A histidine on the face of a helix is the signature of an Hpt domain, which uses it to relay a phosphoryl group between signalling proteins. The target here is an Hpt domain protein from Marinomonas, and the binder is a 93-residue helical minibinder.

Target sequence: MVVDHPHFKSLKDILGRDKLVKVARSYEQDSQAKLIALEQAVQADDLDDVTHLSHSLKSASSNLALVSLASLFAQMEANASQGQTDALGELLQAAKAEYPAALRTLHELL

Starting binder sequence: SERDRRIREELRELGLGKVRDFREWYPEYEGLADEMERIADETEEVARDPRVVPELVALTMFHLAFVAAGNFELAEEFLEEIKRIIEELRASQ

Here is the predicted structure of the unmutated complex.
Amino acid sequence: MVVDHPHFKSLKDILGRDKLVKVARSYEQDSQAKLIALEQAVQADDLDDVTHLSHSLKSASSNLALVSLASLFAQMEANASQGQTDALGELLQAAKAEYPAALRTLHELL
Amino acid sequence: SERDRRIREELRELGLGKVRDFREWYPEYEGLADEMERIADETEEVARDPRVVPELVALTMFHLAFVAAGNFELAEEFLEEIKRIIEELRASQ
Repeated sequence: MVVDHPHFKSLKDILGRDKLVKVARSYEQDSQAKLIALEQAVQADDLDDVTHLSHSLKSASSNLALVSLASLFAQMEANASQGQTDALGELLQAAKAEYPAALRTLHELL
Repeated sequence: SERDRRIREELRELGLGKVRDFREWYPEYEGLADEMERIADETEEVARDPRVVPELVALTMFHLAFVAAGNFELAEEFLEEIKRIIEELRASQ
């Protein structure tokens, strides 16, 4: 489930389309930049940076009801904060693979 | 009503949770976190209609998200909207 549709509809009802479009645009720019930084942090085994970037991406994704992405970033945050590196590459690739579909769904629901 | 009060309290706790998380991860913005906690308290004092509480919580959540993203123009826009709503609620008291 890429998007929690009831949650997203609630945001749209609460904020209105114009504000939600501004939120979505900011999310796209910020999340794209942070995904690049996150990949670099994973490759460098910079687990403090992986933890911080994953937390930020989890929070931003969750705020927009992007529940599948938020779950992946939550797993990356949990693993990195505990010093566990084995799953980070696979989790990152899963997040990168899902990201275009998440953005596409977000735009369709606006 | 009792149901309305419980919903308002639950949403306030959700909003305060977002402020606490922000304070933990962005300690350089401690002054902002303090202000947002005061705003949450003001919201509880002036908002009798539980439907306005979700709007204020959502605006707070995205205000903090814009700060975290460095989008200070949108962060300011959302904060001004929060303040405008609170002022309207006070004027209607």

All structures and mutational effects described here are computed, not measured. Each design is made from the incumbent, the best binder so far, and compared with it.

The first design mutates Trp25 to Lys in the binder's helix 1. The tryptophan lies against the target's Thr51, His52 and His55 and hydrogen-bonds to His55. The mutation probably leaves the binder holding the target far less tightly. Lys25 bonds to the target's Asn63 instead, and the hydrogen bonds from binder Lys18 to Asn63 and binder Asp21 to His55 disappear. The lysine seems to draw helix 1 into a different placement.

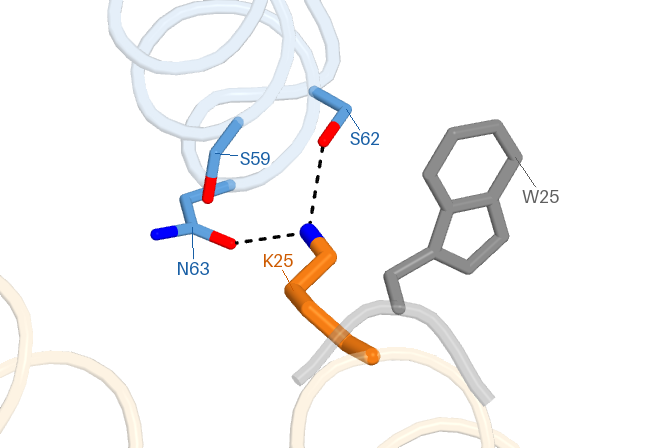
Trp25 to Lys, with the old binder laid onto the new pose: old side chain gray, new one orange, and target Ser59, Ser62 and Asn63 blue. Each close-up shows one of several predicted models, with close polar atoms joined by dashes; only those that persist from model to model count as bonds in the text.

Val19 to Ile alters a helix 1 residue with no steady target contact. The predicted outcome is a gain of affinity, and this design becomes the incumbent. Ile19 makes no lasting contact either, so the contacts do not explain the gain.

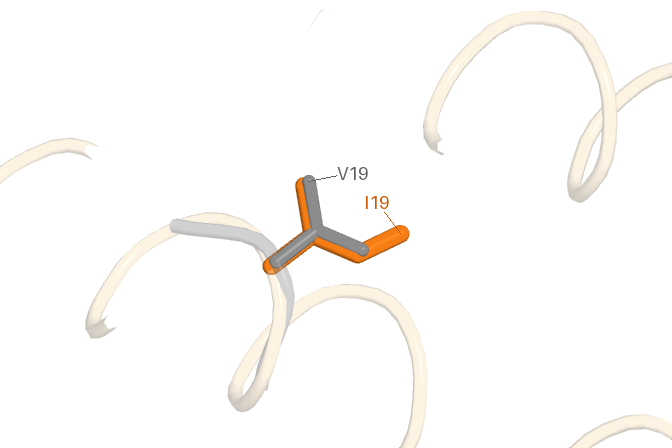
Val19 to Ile, with no target residue near enough to draw.

In the binder's helix 4, Glu81 to Lys replaces a residue that forms a salt bridge with the target's Lys19. The variant is predicted to be strongly affinity-lowering. The binder can no longer be placed reliably, so its new contacts are unknown. Repulsion between the two lysines is the likely cause.

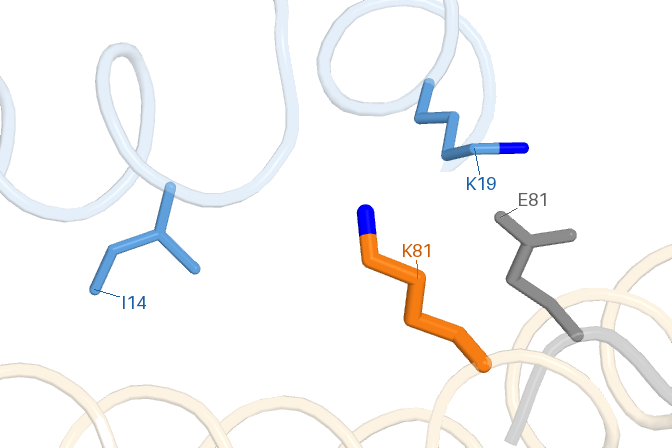
Glu81 to Lys, with target Ile14 and Lys19.

One turn away, Glu77 to Asn changes the salt-bridge partner of the target's Lys22. This is likely a much poorer binder than the incumbent. Again no trustworthy pose emerges. Asparagine is shorter and neutral, so it presumably lacks both the reach and the charge to pair with Lys22.

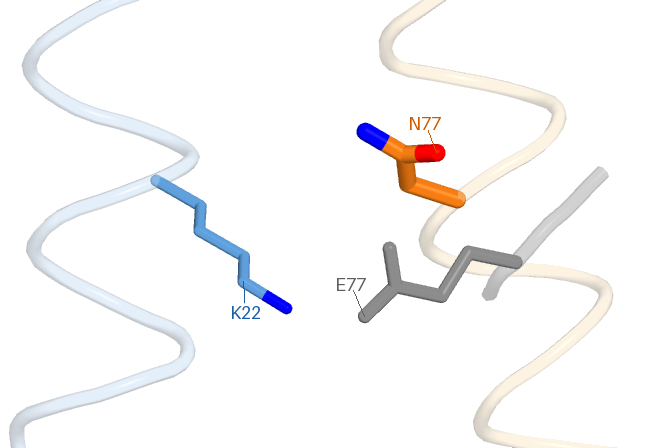
Glu77 to Asn, with target Lys22.

The next design pairs Ala69 to Asn with Glu77 to Asp. Ala69, in helix 3, rests against the target's Asp30, while Glu77 pairs with Lys22. Together the mutations probably loosen binding greatly. Asn69 hydrogen-bonds to the target's Lys34, which loses its bond to the backbone of binder Ala68, and Asp77 only grazes Lys22. Aspartate keeps the charge but appears too short for the salt bridge, although either mutation could be responsible for the loss.

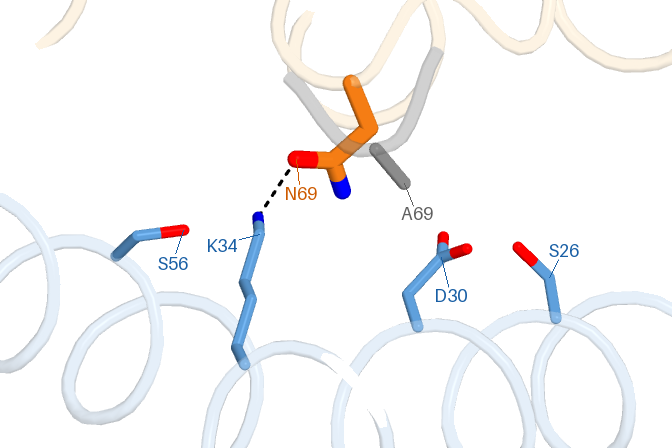
Ala69 to Asn, with target Ser26, Asp30, Lys34 and Ser56.

Leu32 to Val and Ala65 to Gln also come together. Leu32, in helix 2, has no stable contact with the target, and Ala65, in helix 3, just brushes its Asn63. The prediction is a gain of affinity, so both mutations join Ile19 in the incumbent. Val32 stays out of the interface, whereas Gln65 lies against the target's Ala60 and hydrogen-bonds to Asn63. The backbone bond from binder Ala68 to target Lys34 is lost here too. Glutamine plausibly fills space that alanine leaves empty, but neither mutation is tested alone.

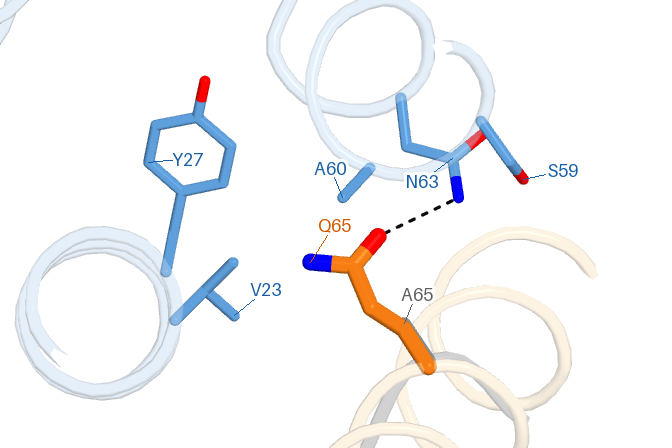
Ala65 to Gln, with target Tyr27, Ala60 and Asn63.

Gln65 to Ile then replaces the side chain that meets the target's Ala60 and Asn63. This variant is classed as sharply lowering predicted affinity. Ile65 touches both residues without a hydrogen bond, and binder Lys18 loses its own bond to Asn63. Isoleucine branches right next to the backbone, and that bulk may fit poorly where a slender side chain lies comfortably.

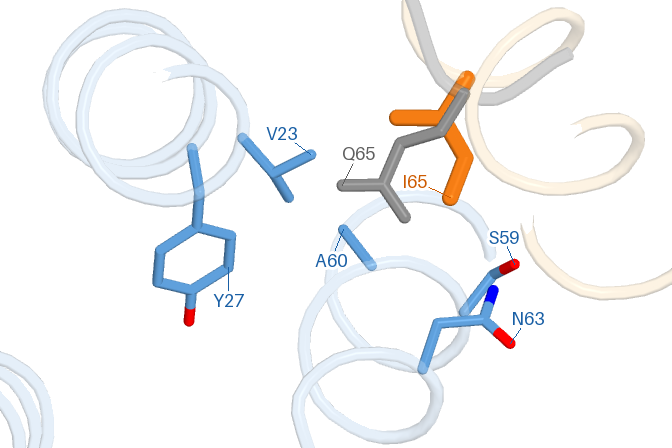
Gln65 to Ile, with target Val23, Ala60 and Asn63.

Trp25 to Ser removes the ring that covers the target's Thr51, His52 and His55, at a position that now hydrogen-bonds to both histidines. The result is likely on par with the incumbent, which keeps its tryptophan. Ser25 gives up the packing but still bonds to His55. The large ring thus appears dispensable, and the trouble with lysine more likely lies in the rearranged polar contacts.

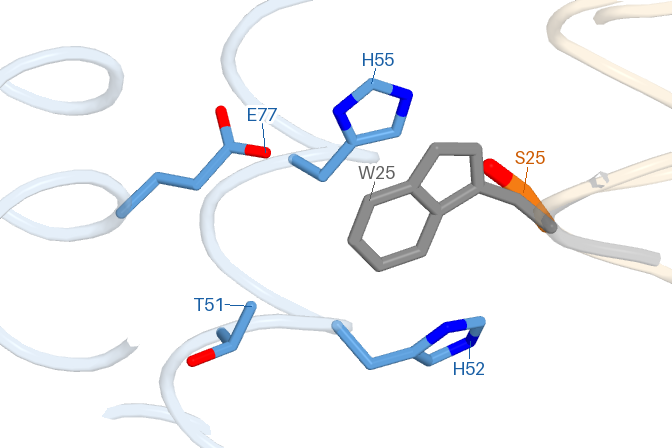
Trp25 to Ser, with target Thr51, His52 and His55.

In helix 3, Glu55 to Val is combined with Met61 to Gln. Glu55 leans on the target's Ile14, and Met61 on its Asn63. The pair probably leaves binding about as tight as before, and is not carried forward. Each new side chain keeps its predecessor's partner, though binder Pro54 slips off Ile14. Both positions seem to tolerate a change of polarity, unless opposing effects cancel.

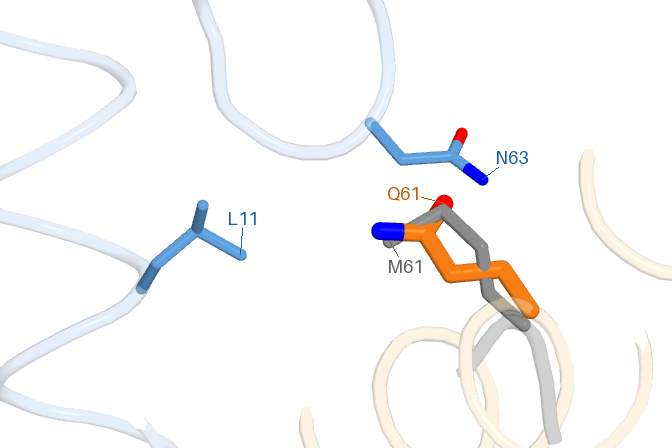
Met61 to Gln, with target Leu11 and Asn63.

Another design carries Leu59 to Val and Phe62 to Ile. Leu59 contacts the target's Leu15 and Lys19, and Phe62 sits among its Leu11, Leu15, Val23, Asn63 and Leu64. The computed outcome is a large loss of affinity. Val59 scarcely reaches Leu15, Ile62 keeps only Val23, and binder Lys18, Pro54 and Ala58 lose their contacts as well. The smaller, branched side chains are still hydrophobic but apparently underfill this patch. Their separate shares of the loss are unknown.

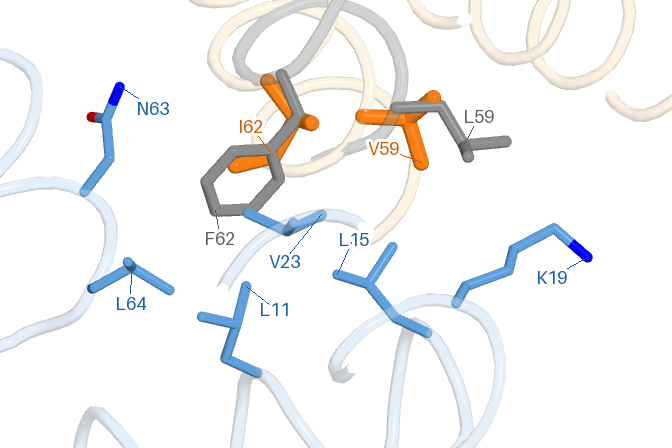
Phe62 to Ile and Leu59 to Val, with target Leu11, Leu15, Lys19, Val23 and Leu64.

Gln65 to Met exchanges the amide that bonds to the target's Asn63, beside Ala60, for a thioether. The variant is predicted to be affinity-preserving, and Gln65 stays. Met65 keeps the Ala60 contact without the hydrogen bond. Set beside isoleucine, this suggests that a long, flexible shape matters more here than the bond does.

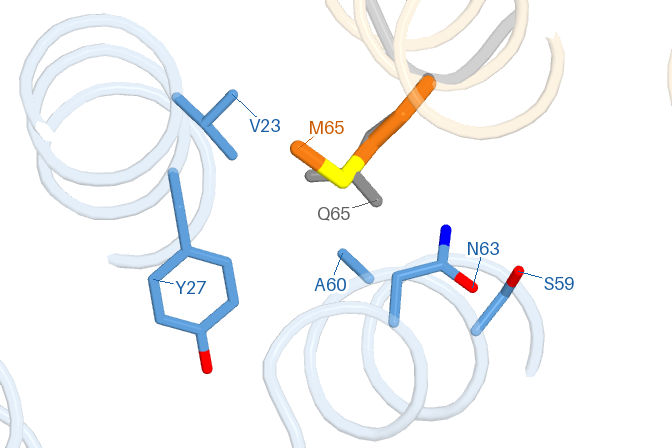
Gln65 to Met, with target Tyr27, Ala60 and Asn63.

Met61 to Ser shortens a side chain that lies along the target's Asn63. This is likely a poorer binder than the incumbent. Ser61 hardly meets Asn63, and binder Pro54 and Ala58 lose touch with the target's Ile14 and Leu15. Since glutamine is tolerated here in a double mutant, lost length is a better explanation than added polarity.

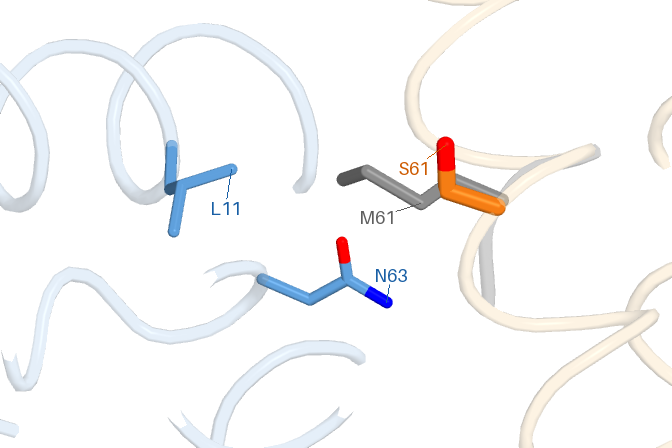
Met61 to Ser, with target Leu11 and Asn63.

Phe62 to Trp and Ala69 to Leu enlarge two side chains, one in the target's leucine-lined pocket and one against its Asp30. The binder probably grips far less tightly as a result. Leu69 still meets Asp30, and Trp62 keeps Val23, Asn63 and Leu64 but loses Leu11 and Leu15. Binder Lys18 and Trp25 also lose their hydrogen bonds to the target. Extra bulk at either position may keep the binder from seating as before.

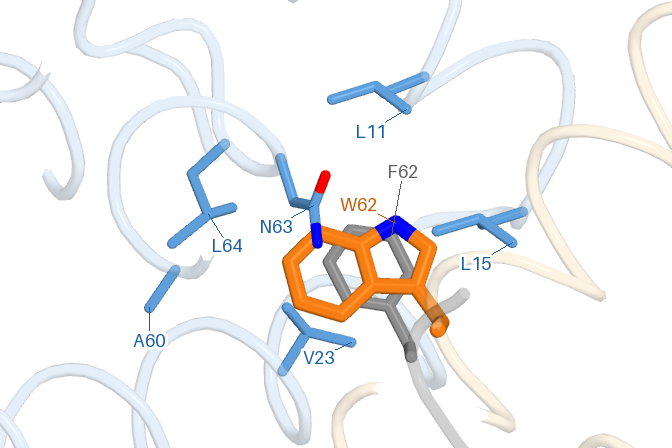
Phe62 to Trp, with target Leu11, Leu15, Val23, Asn63 and Leu64.

Pro54 to Ala changes a residue early in helix 3 that touches the target's Ile14. A gain of affinity is predicted, and Ala54 enters the incumbent. Alanine touches the same Ile14, so the contacts offer no clear explanation. Replacing the rigid proline may let this end of the helix settle more favorably.

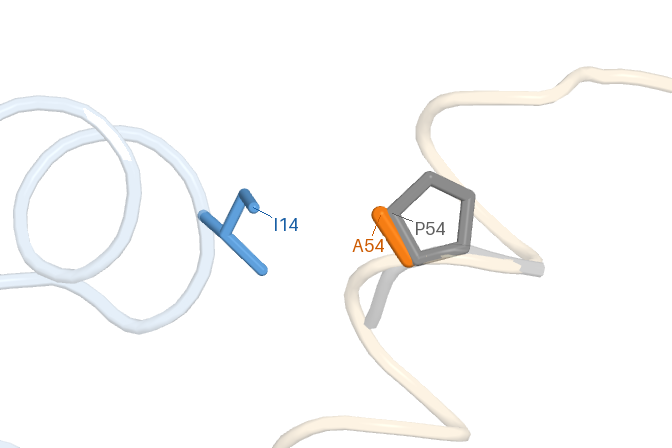
Pro54 to Ala, with target Ile14.

Next door, Glu55 to Tyr replaces another neighbor of the target's Ile14. The variant is expected to preserve affinity, and the incumbent stands. Tyr55 spreads across the target's Ile14, Leu15 and Lys19, but the salt bridge from binder Glu81 to Lys19 disappears. The added packing and the lost charge pair may offset each other.

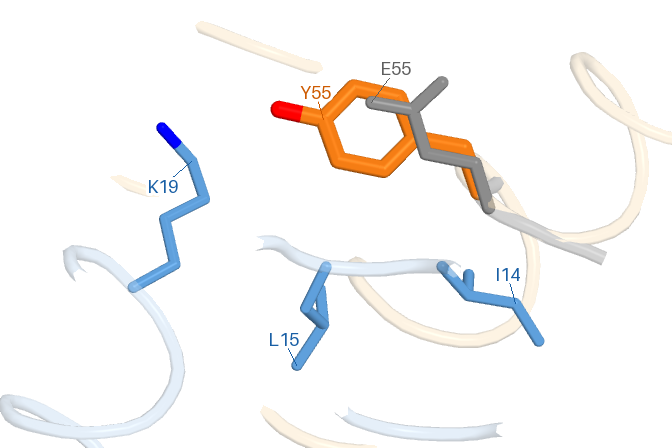
Glu55 to Tyr, with target Ile14, Leu15 and Lys19.

Phe62 to Asp puts a carboxylate in place of the ring that contacts the target's Leu11, Leu15, Val23, Asn63 and Leu64. This is likely a far poorer binder than the incumbent. Asp62 makes only glancing contact with Leu15 and Val23. It presumably leaves the pocket mostly empty, and a charge is costly to bury among nonpolar side chains.

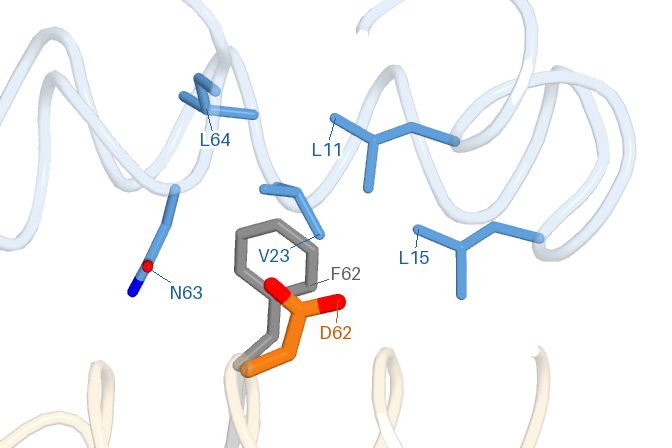
Phe62 to Asp, with target Leu11, Leu15, Val23, Asn63 and Leu64.

The best design overall carries Val19 to Ile, Leu32 to Val, Pro54 to Ala and Ala65 to Gln. It is predicted to bind far better than the starting binder, and its interface is modelled with confidence.

Final binder sequence: SERDRRIREELRELGLGKIRDFREWYPEYEGVADEMERIADETEEVARDPRVVAELVALTMFHLQFVAAGNFELAEEFLEEIKRIIEELRASQ

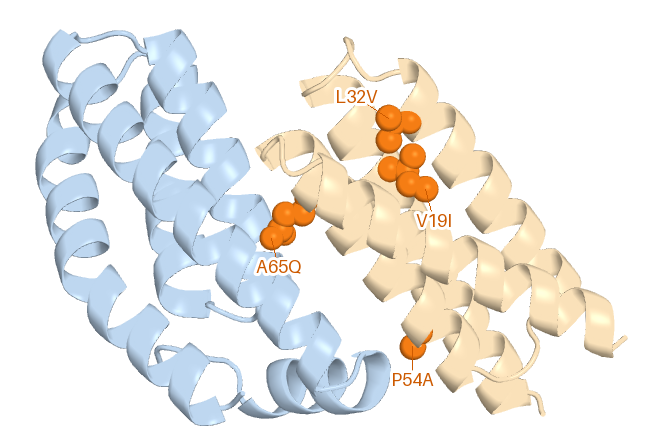
The whole final complex, with the target pale blue, the binder pale orange and the side chains that differ from the start as orange spheres.

Against this target, the predictions favor a closely fitted hydrophobic center on the binder's helix 3. Phe62 fills the pocket formed by the target's Leu11, Leu15, Val23 and Leu64, with binder Leu59 alongside. Every design that replaces this phenylalanine fares far worse, though only aspartate is tested alone. Near the target's Asn63, the predictions favor long, flexible side chains, glutamine or methionine, at binder positions 61 and 65, and disfavor serine at 61 and isoleucine at 65.

On helix 4, they favor glutamates at 77 and 81, with the charge and reach to meet the target's Lys22 and Lys19, over the shorter or positively charged replacements tried. On helix 1, position 25 accepts tryptophan or serine, both of which hydrogen-bond to the target's His55, while lysine is best avoided. Alanine at binder position 54 and isoleucine at 19 are also favored, although neither adds a contact.